The target is an XRE family transcriptional regulator from Bacteroidaceae.

Target sequence, possibly a single domain: MDLKVKDLIKQKGMTMQQFAEMLGVTRDTLTRNINGNPTLETLERIANALEVDIAELFVRNTPDSEVNGYVKVKGTLYEVHSFEDLRKLLEMDV

Starting nanobody binder, numbered sequentially: QVQLQESGGGLVQAGGSLRLSCAASGTISKFYAMGWYRQAPGKERELVAGIFSRGNTLYADSVKSRFTISRDNAKNTVYLQMNSLKPEDTAVYYCAAFEAGPNGNSYWGQGTQVTVSS

This is the structural model for those sequences.
């Protein structure tokens, strides 16, 4: 499961440490969020700070899958396999 | 080299307001973000408010609706308007600026004390 967050941070010319500083969290906390099961609220904060749509945080252009991973929404873990799955989650939280 | 200078701190009664300013000087580069952070004794420094290159803002939950960050790009200055202050807002407030580009630097001010009395 891969989030594009590390790549997006690099595209903005920052290190993980610098981005964590901007968010007011430790690098370890940021790393756990990116590699684990972050809340939708956490993903929204990251997307807002990167100035991208939340959908851009997810791996999209891998040869093997469009989207693959897990998202925790209000304490419930959801497995996602497509952008359609992500859209369904976003509509659930609105 | 960039230097950040905070101003506007001080003592205020609960319910009052303060406006912090942070001016960047020296060799001015493009910042991806500027922001305000605070640290109370015995606690870790936390983000209060950030403003990013395209104008997006981010606030700590504890200050939402009470604090407003704004920026004057012509002056390389960021402001924090703090309304409805609470004793829990007492801390040293630091300005920070983060350079865009590969291996950009982070710059931090010396801090300004904000004390909110009950």
């Amino acid at each position: 499961m891969d989030l594009k967050v590390k790549d997006l941070i690099k595209q903005k010319g920052m290190t993980m440490q610098q981005f964590a500083e901007m968010l007011g969290v430790t690098r370890d906390t940021l790393t756990r969020n990116i590699n684990g099961n972050p809340t939708l609220e956490t993903l929204e904060r990251i997307a807002n700070a990167l100035e991208v749509d939340i959908a851009e945080l997810f791996v999209r252009n891998t040869p093997d899958s469009e989207v693959n991973g897990y998202v925790k929404v209000k304490g419930t873990l959801y497995e996602v396999h497509s952008f359609e799955d992500l859209r369904k989650l976003l509509e659930m939280d609105v | 080299q960039v230097q950040l200078q905070e101003s506007g701190g001080g003592l205020v009664q609960a319910g009052g307001s303060l406006r912090l300013s942070c001016a960047a000087s020296g060799t001015i580069s493009k910042f991806y973000a500027m922001g305000w952070y605070r640290q109370a004794p015995g606690k870790e420094r936390e983000l209060v408010a950030g403003i990013f290159s395209r104008g997006n803002t981010l606030y700590a939950d504890s200050v939402k609706s009470r604090f407003t960050i704004s920026r004057d790009n012509a002056k390389n200055t960021v402001y924090l308007q703090m309304n409805s202050l609470k004793p829990e807002d007492t801390a040293v407030y630091y300005c920070a600026a983060f350079e865009a580009g590969p291996n950009g630097n982070s710059y931090w001010g010396q801090g300004t004390q904000v004390t909110v009395s009950s």

All structures and binding outcomes described here are computed predictions, not measurements.

## Design 1

The binder first receives Gly55Arg and Pro102Ser, with no predicted change in affinity. Position 55, in CDR2, hydrogen-bonds to target Glu51 through its backbone, which arginine preserves. Position 102, in CDR3, only grazes target Gly13 as either residue. The starting design remains the reference, the best so far.

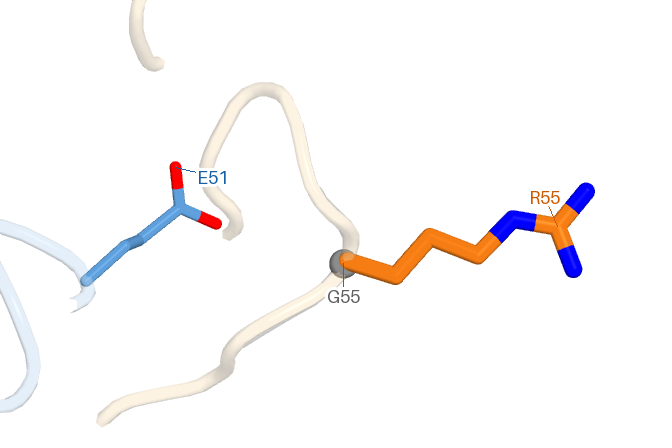
Gly55Arg beside target Glu51, with the old side chain gray, the new one orange and target residues blue. The close-ups each come from a single predicted structure, whose polar contacts are dashed; only those that persist from model to model count as bonds in the text.

## Design 2

In this model, Gly104Leu and Ser106Gly leave the binder far worse at binding. In the reference's CDR3, the Gly104 backbone hydrogen-bonds to target Gln18, and Ser106 to target Glu21. The variant has no reliable pose. Losing the serine hydroxyl or crowding the loop with leucine could be responsible, and neither substitution is kept.

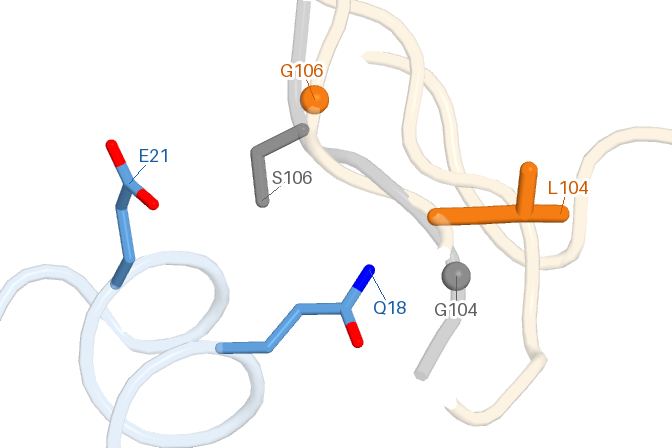
Gly104Leu and Ser106Gly with target Gln18 and Glu21.

## Design 3

Following Arg54Asn and Phe98Trp, the complex shows impaired predicted binding. Binder Arg54 lies against target Glu51, and Phe98 against target Glu21 and Met22. Asparagine may be too short or tryptophan too bulky, but the variant cannot be placed with confidence. The reference stands.

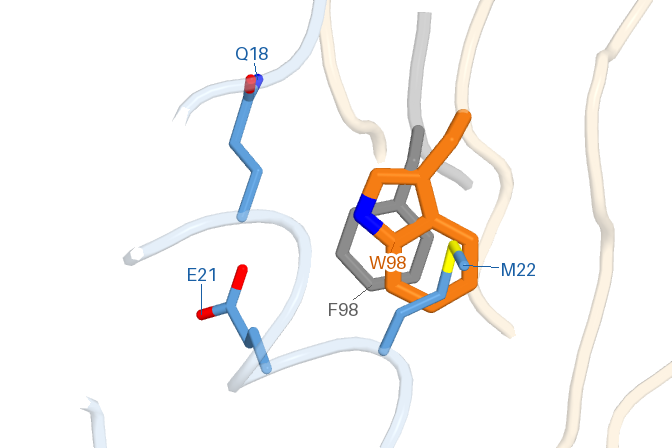
Phe98Trp with target Gln18, Glu21 and Met22.

## Design 4

Given Arg54Lys and Ala100Leu, the variant is expected to surpass the reference. Lysine retains the packing and backbone hydrogen bond with target Glu51, although it approaches the like-charged target Lys12. In CDR3, where alanine only brushed that Lys12, leucine rests against target Met14. This hydrophobic contact may help, but the two effects are not separated. The variant becomes the reference.

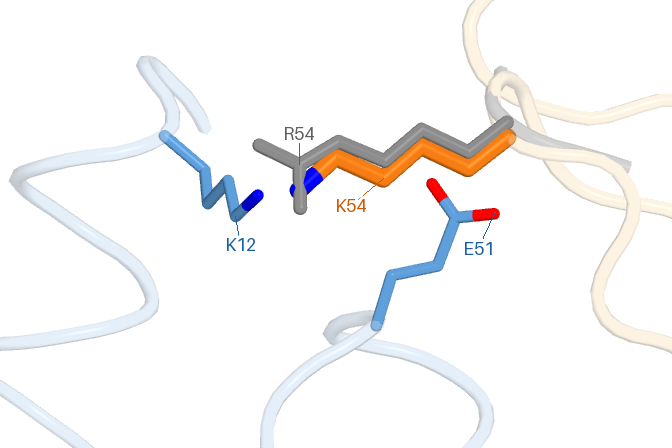
Arg54Lys with target Lys12 and Glu51.

## Design 5

Once Ser53Gly and Tyr59Asn are introduced, the modelled interaction weakens greatly. Glycine keeps the backbone hydrogen bond to target Glu51 but lacks the hydroxyl that supplied a second one. Asparagine keeps the backbone bond from position 59 to target Arg45 while removing an aromatic ring. Either loss could matter, and both substitutions are discarded.

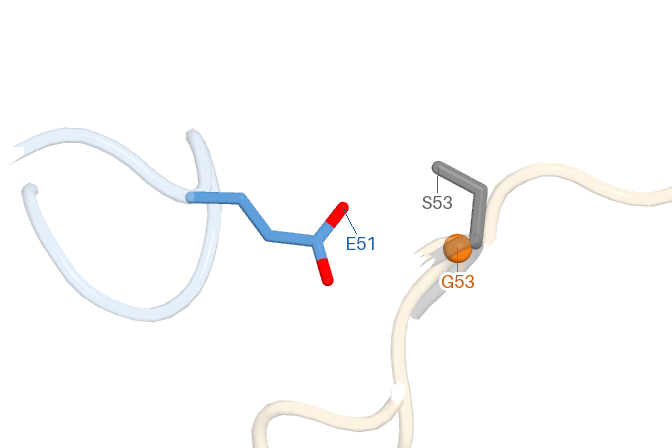
Ser53Gly beside target Glu51.

## Design 6

For the Phe52Asp and Glu99Tyr variant, predicted affinity falls sharply. Binder Phe52 sits against target Ala49 and Glu51, while the Glu99 backbone bonds to target Gln18. No dependable pose emerges, though replacing a ring with a carboxylate near Glu51 plausibly costs packing and adds repulsion. The reference is unchanged.

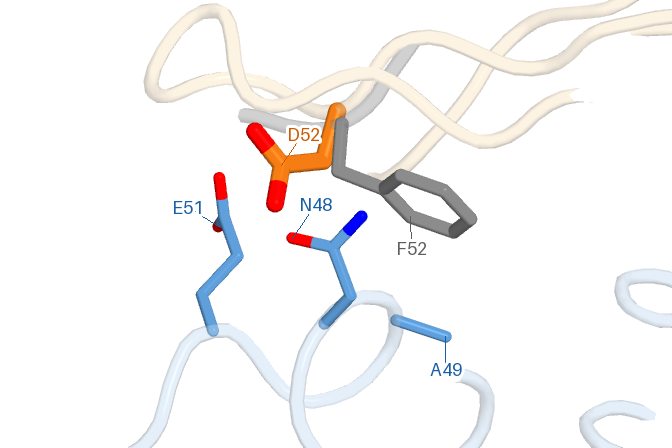
Phe52Asp, laid onto the earlier design's pose, with target Asn48, Ala49 and Glu51.

## Design 7

Leu58Ile is made alone, and the predicted outcome is a gain of affinity. Leucine at this CDR2 position contacts target Arg45, whereas isoleucine also reaches target Asn48. Binder Asp61 gains a salt bridge to Arg45, although binder Asn56 and Glu99 lose hydrogen bonds. The β-branched side chain probably fits this target helix better. This design becomes the reference.

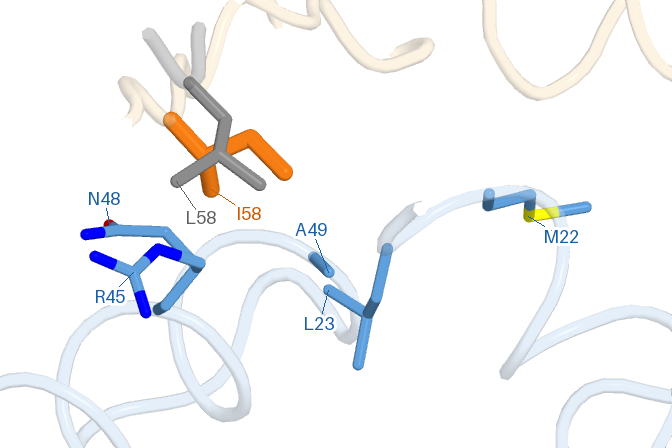
Leu58Ile with target Met22, Leu23, Arg45, Asn48 and Ala49.

## Design 8

In this model, Tyr59Trp appears to leave binding about the same. Both residues hydrogen-bond to target Arg45 through the backbone, so the interface seems indifferent to which ring is present. Elsewhere, binder Ile58 gains contact with target Leu23, while binder Trp108 loses target Glu21. Tyr59 is retained.

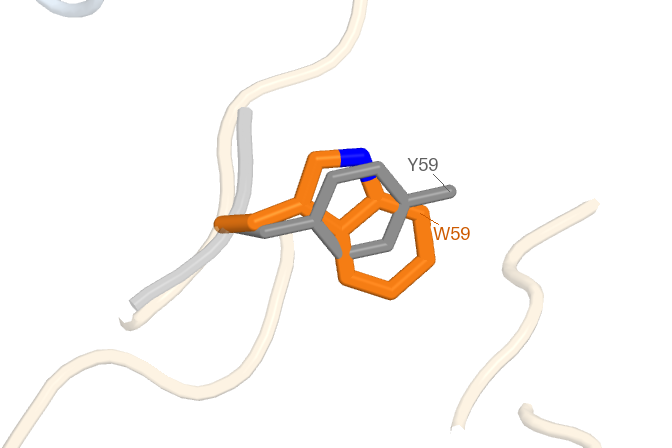
Tyr59Trp, with no target residue near enough to be drawn.

## Design 9

Following Ile58Leu and Leu100Ser, modelled binding is poorer. Position 58 gives up target Asn48, and the salt bridge between binder Asp61 and target Arg45 disappears. Serine at 100 leaves target Met14 and only skims target Lys12 and Gly13. Reversing the favorable substitution of design 7 likely contributes, and the reference holds.

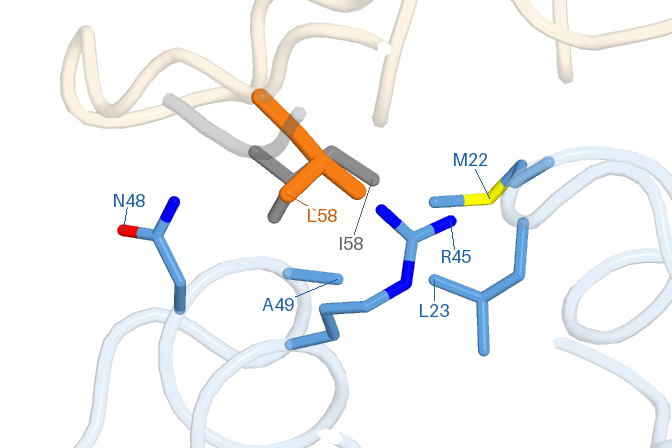
Ile58Leu with target Met22, Leu23, Arg45, Asn48 and Ala49.

## Design 10

With Tyr32Arg and Gly101Gln, the variant is expected to fall short of the reference. Tyr32, in CDR1, nestles against target Lys12, Met14 and Met22 and hydrogen-bonds to the backbone of target Ala49. Arginine bonds to the Lys12 backbone instead and loses Met22, suggesting a poorer fit among the methionines. Glutamine at 101 keeps a backbone bond to target Gln18 but loses one to target Gly13. Neither is carried forward.

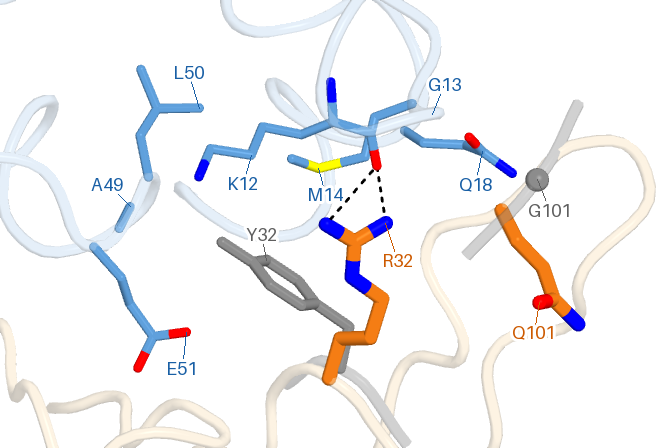
Tyr32Arg and Gly101Gln with target Lys12, Gly13, Met14, Gln18, Ala49, Leu50 and Glu51.

## Design 11

Once Lys54Arg and Gly55Asn are introduced, the predicted interaction persists essentially unaltered. Arginine keeps the contacts with target Glu51, adds a hydrogen bond to its backbone and avoids target Lys12. Position 55 remains at the fringe of Glu51. Either long, basic residue thus seems acceptable at 54, and the reference stays.

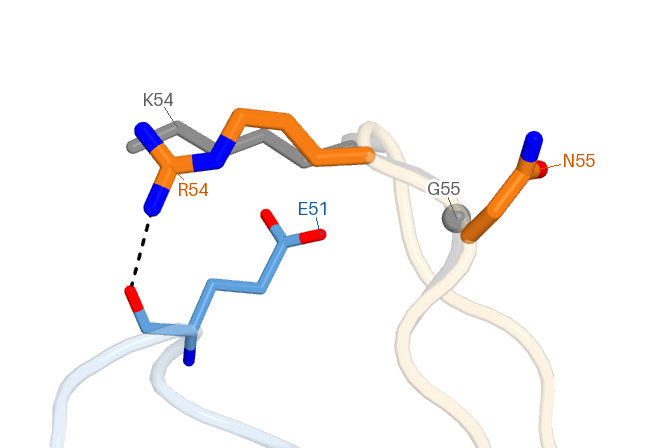
Lys54Arg and Gly55Asn beside target Glu51.

## Design 12

For the Tyr32Ser and Ser53His variant, computed affinity drops far below that of the reference, and the pose is uncertain. Serine cannot fill the space of the tyrosine ring against the target methionines, and histidine may be too large to reproduce the serine's bond to target Glu51. Both are dropped.

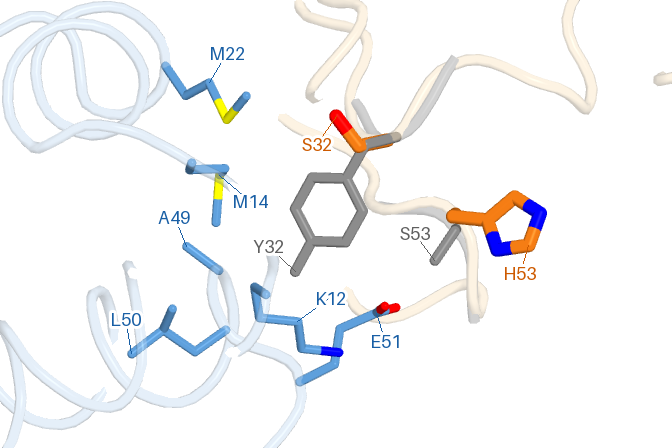
Tyr32Ser and Ser53His, laid onto the earlier design's pose, with target Lys12, Met14, Met22, Ala49, Leu50 and Glu51.

## Design 13

Tyr32Gln is made alone, and the predicted outcome is a large loss of affinity. Glutamine still touches target Met22 but loses target Lys12, Met14 and the hydrogen bond to Ala49. Binder Tyr37 also stops packing against Met22. A flexible amide apparently cannot replace the ring and its hydroxyl, so Tyr32 stays.

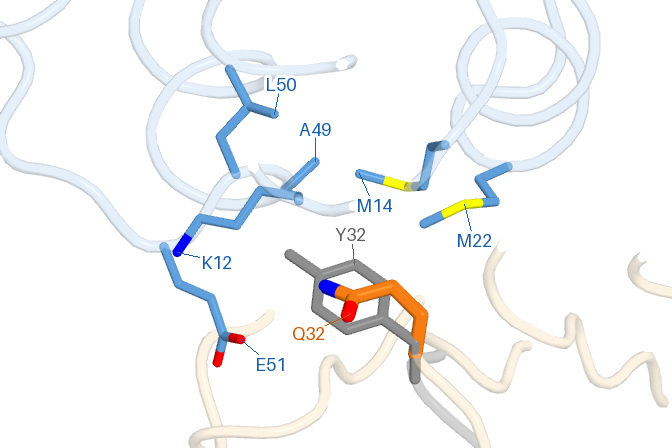
Tyr32Gln with target Lys12, Met14, Met22, Ala49, Leu50 and Glu51.

## Design 14

In this model, Leu100Ala and Gly101Pro leave the binder better at binding. Alanine gives up target Met14 and makes no stable contact. Proline trades the glycine's backbone bonds to target Gly13 and Gln18 for packing against target Lys12 and Gly13. It may also stiffen CDR3, although its effect is not isolated. The Met14 contact of Leu100 is dispensable here, and this variant becomes the reference.

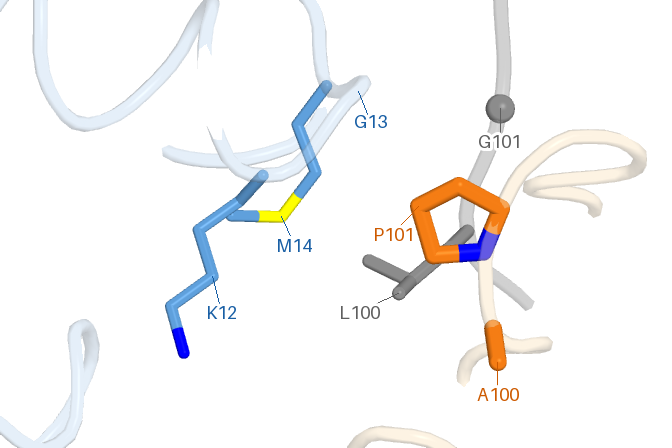
Leu100Ala and Gly101Pro with target Lys12, Gly13 and Met14.

## Design 15

Following Tyr59Asn alone, the complex shows severely impaired predicted binding. The backbone hydrogen bond to target Arg45 fades to a glancing contact. That bond survived in design 5, which also fared badly, so contacts explain the result only partly. Since tryptophan was tolerated, an aromatic ring may support the binder's own structure here. Tyr59 is kept.

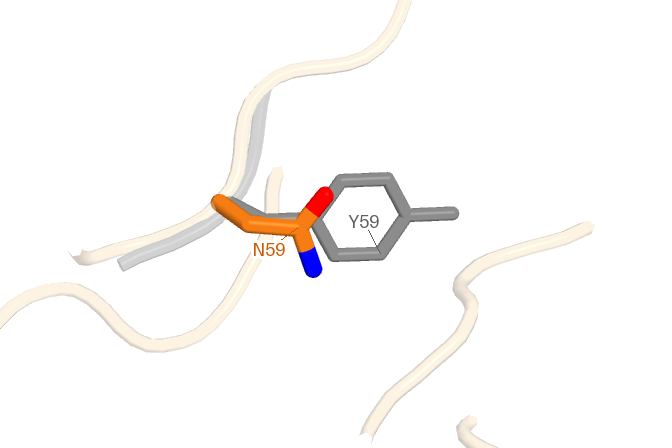
Tyr59Asn, with no target residue within drawing range.

## Design 16

Given Tyr32Phe and Phe52Gln, the variant is expected to fall far short of the reference. Phenylalanine lacks the hydroxyl that presumably bonds to target Ala49, and glutamine removes the ring lying against target Ala49 and Glu51. No trustworthy pose is obtained, and the two losses cannot be separated. Neither substitution is adopted.

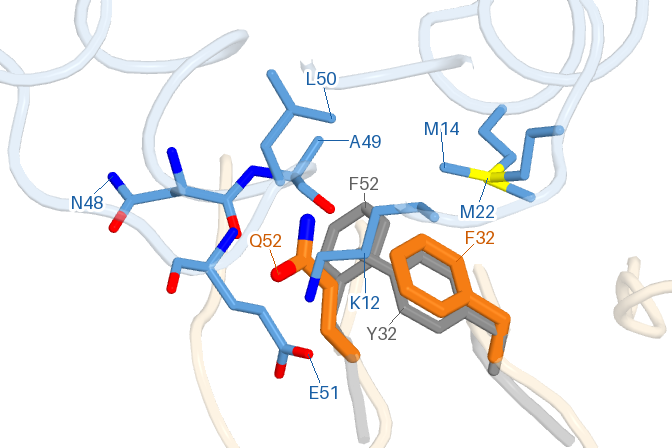
Tyr32Phe and Phe52Gln, laid onto the earlier design's pose, with target Lys12, Met14, Met22, Asn48, Ala49, Leu50 and Glu51.

## Design 17

Once Gly55Glu and Gly104Asn are introduced, the modelled interaction weakens. Position 55 still hardly contacts target Glu51, but now brings a like charge near it. Asn104 keeps the backbone bond to target Gln18 and adds a bond to target Gly13, while binder Trp108 loses its hydrogen bond and packing with target Glu21. Repulsion or this loss may outweigh the new bond. The reference is retained.

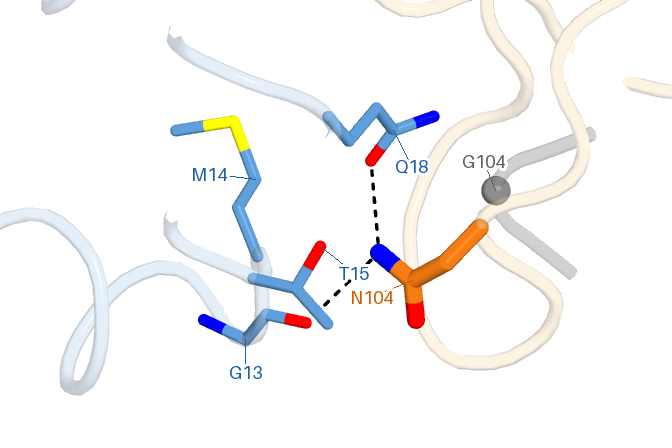
Gly104Asn with target Gly13, Met14, Thr15 and Gln18.

## Final design and what the predictions favor

The best design overall is design 14, which differs from the start by Arg54Lys, Leu58Ile and Gly101Pro. It is predicted to bind far better than the start, with a confidently modelled interface.

Final sequence: QVQLQESGGGLVQAGGSLRLSCAASGTISKFYAMGWYRQAPGKERELVAGIFSKGNTIYADSVKSRFTISRDNAKNTVYLQMNSLKPEDTAVYYCAAFEAPPNGNSYWGQGTQVTVSS

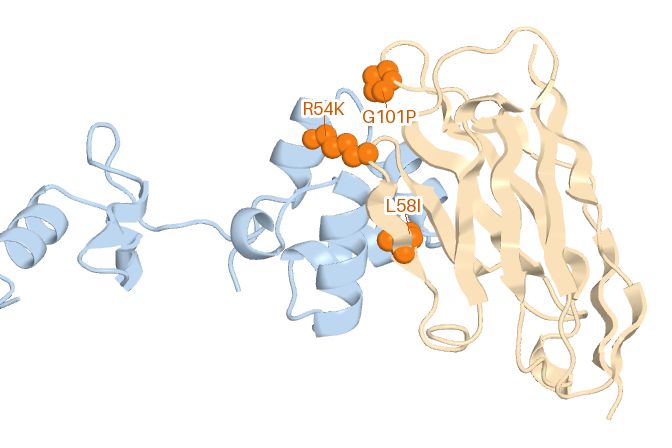
The final complex, with the target pale blue, the binder pale orange and side chains that differ from the start as orange spheres.

The predictions favor aromatic residues around the target's methionines: binder Tyr32 against Met14 and Met22, with its hydrogen bond to Ala49, and binder Tyr37 and Phe98 against Met22. Target Glu51 is best met by phenylalanine at 52, a small hydroxyl at 53 and lysine or arginine at 54, although these positions were only varied alongside others. Along target Arg45 and Asn48, the model prefers isoleucine to leucine at 58 and an aromatic residue at 59, with binder Asp61 supplying a salt bridge. Binder Pro101 lies against target Lys12 and Gly13, while binder Gly104, Ser106 and Trp108 provide hydrogen bonds to target Gln18 and Glu21.

The clearest substitutions to avoid, each unfavorable on its own in the model, are glutamine at 32 and asparagine at 59. Paired substitutions also argue against replacing Phe52, Ser53 or Gly104, and against acidic side chains near target Glu51. Position 102 and, with neutral or basic residues, position 55 appear tolerant.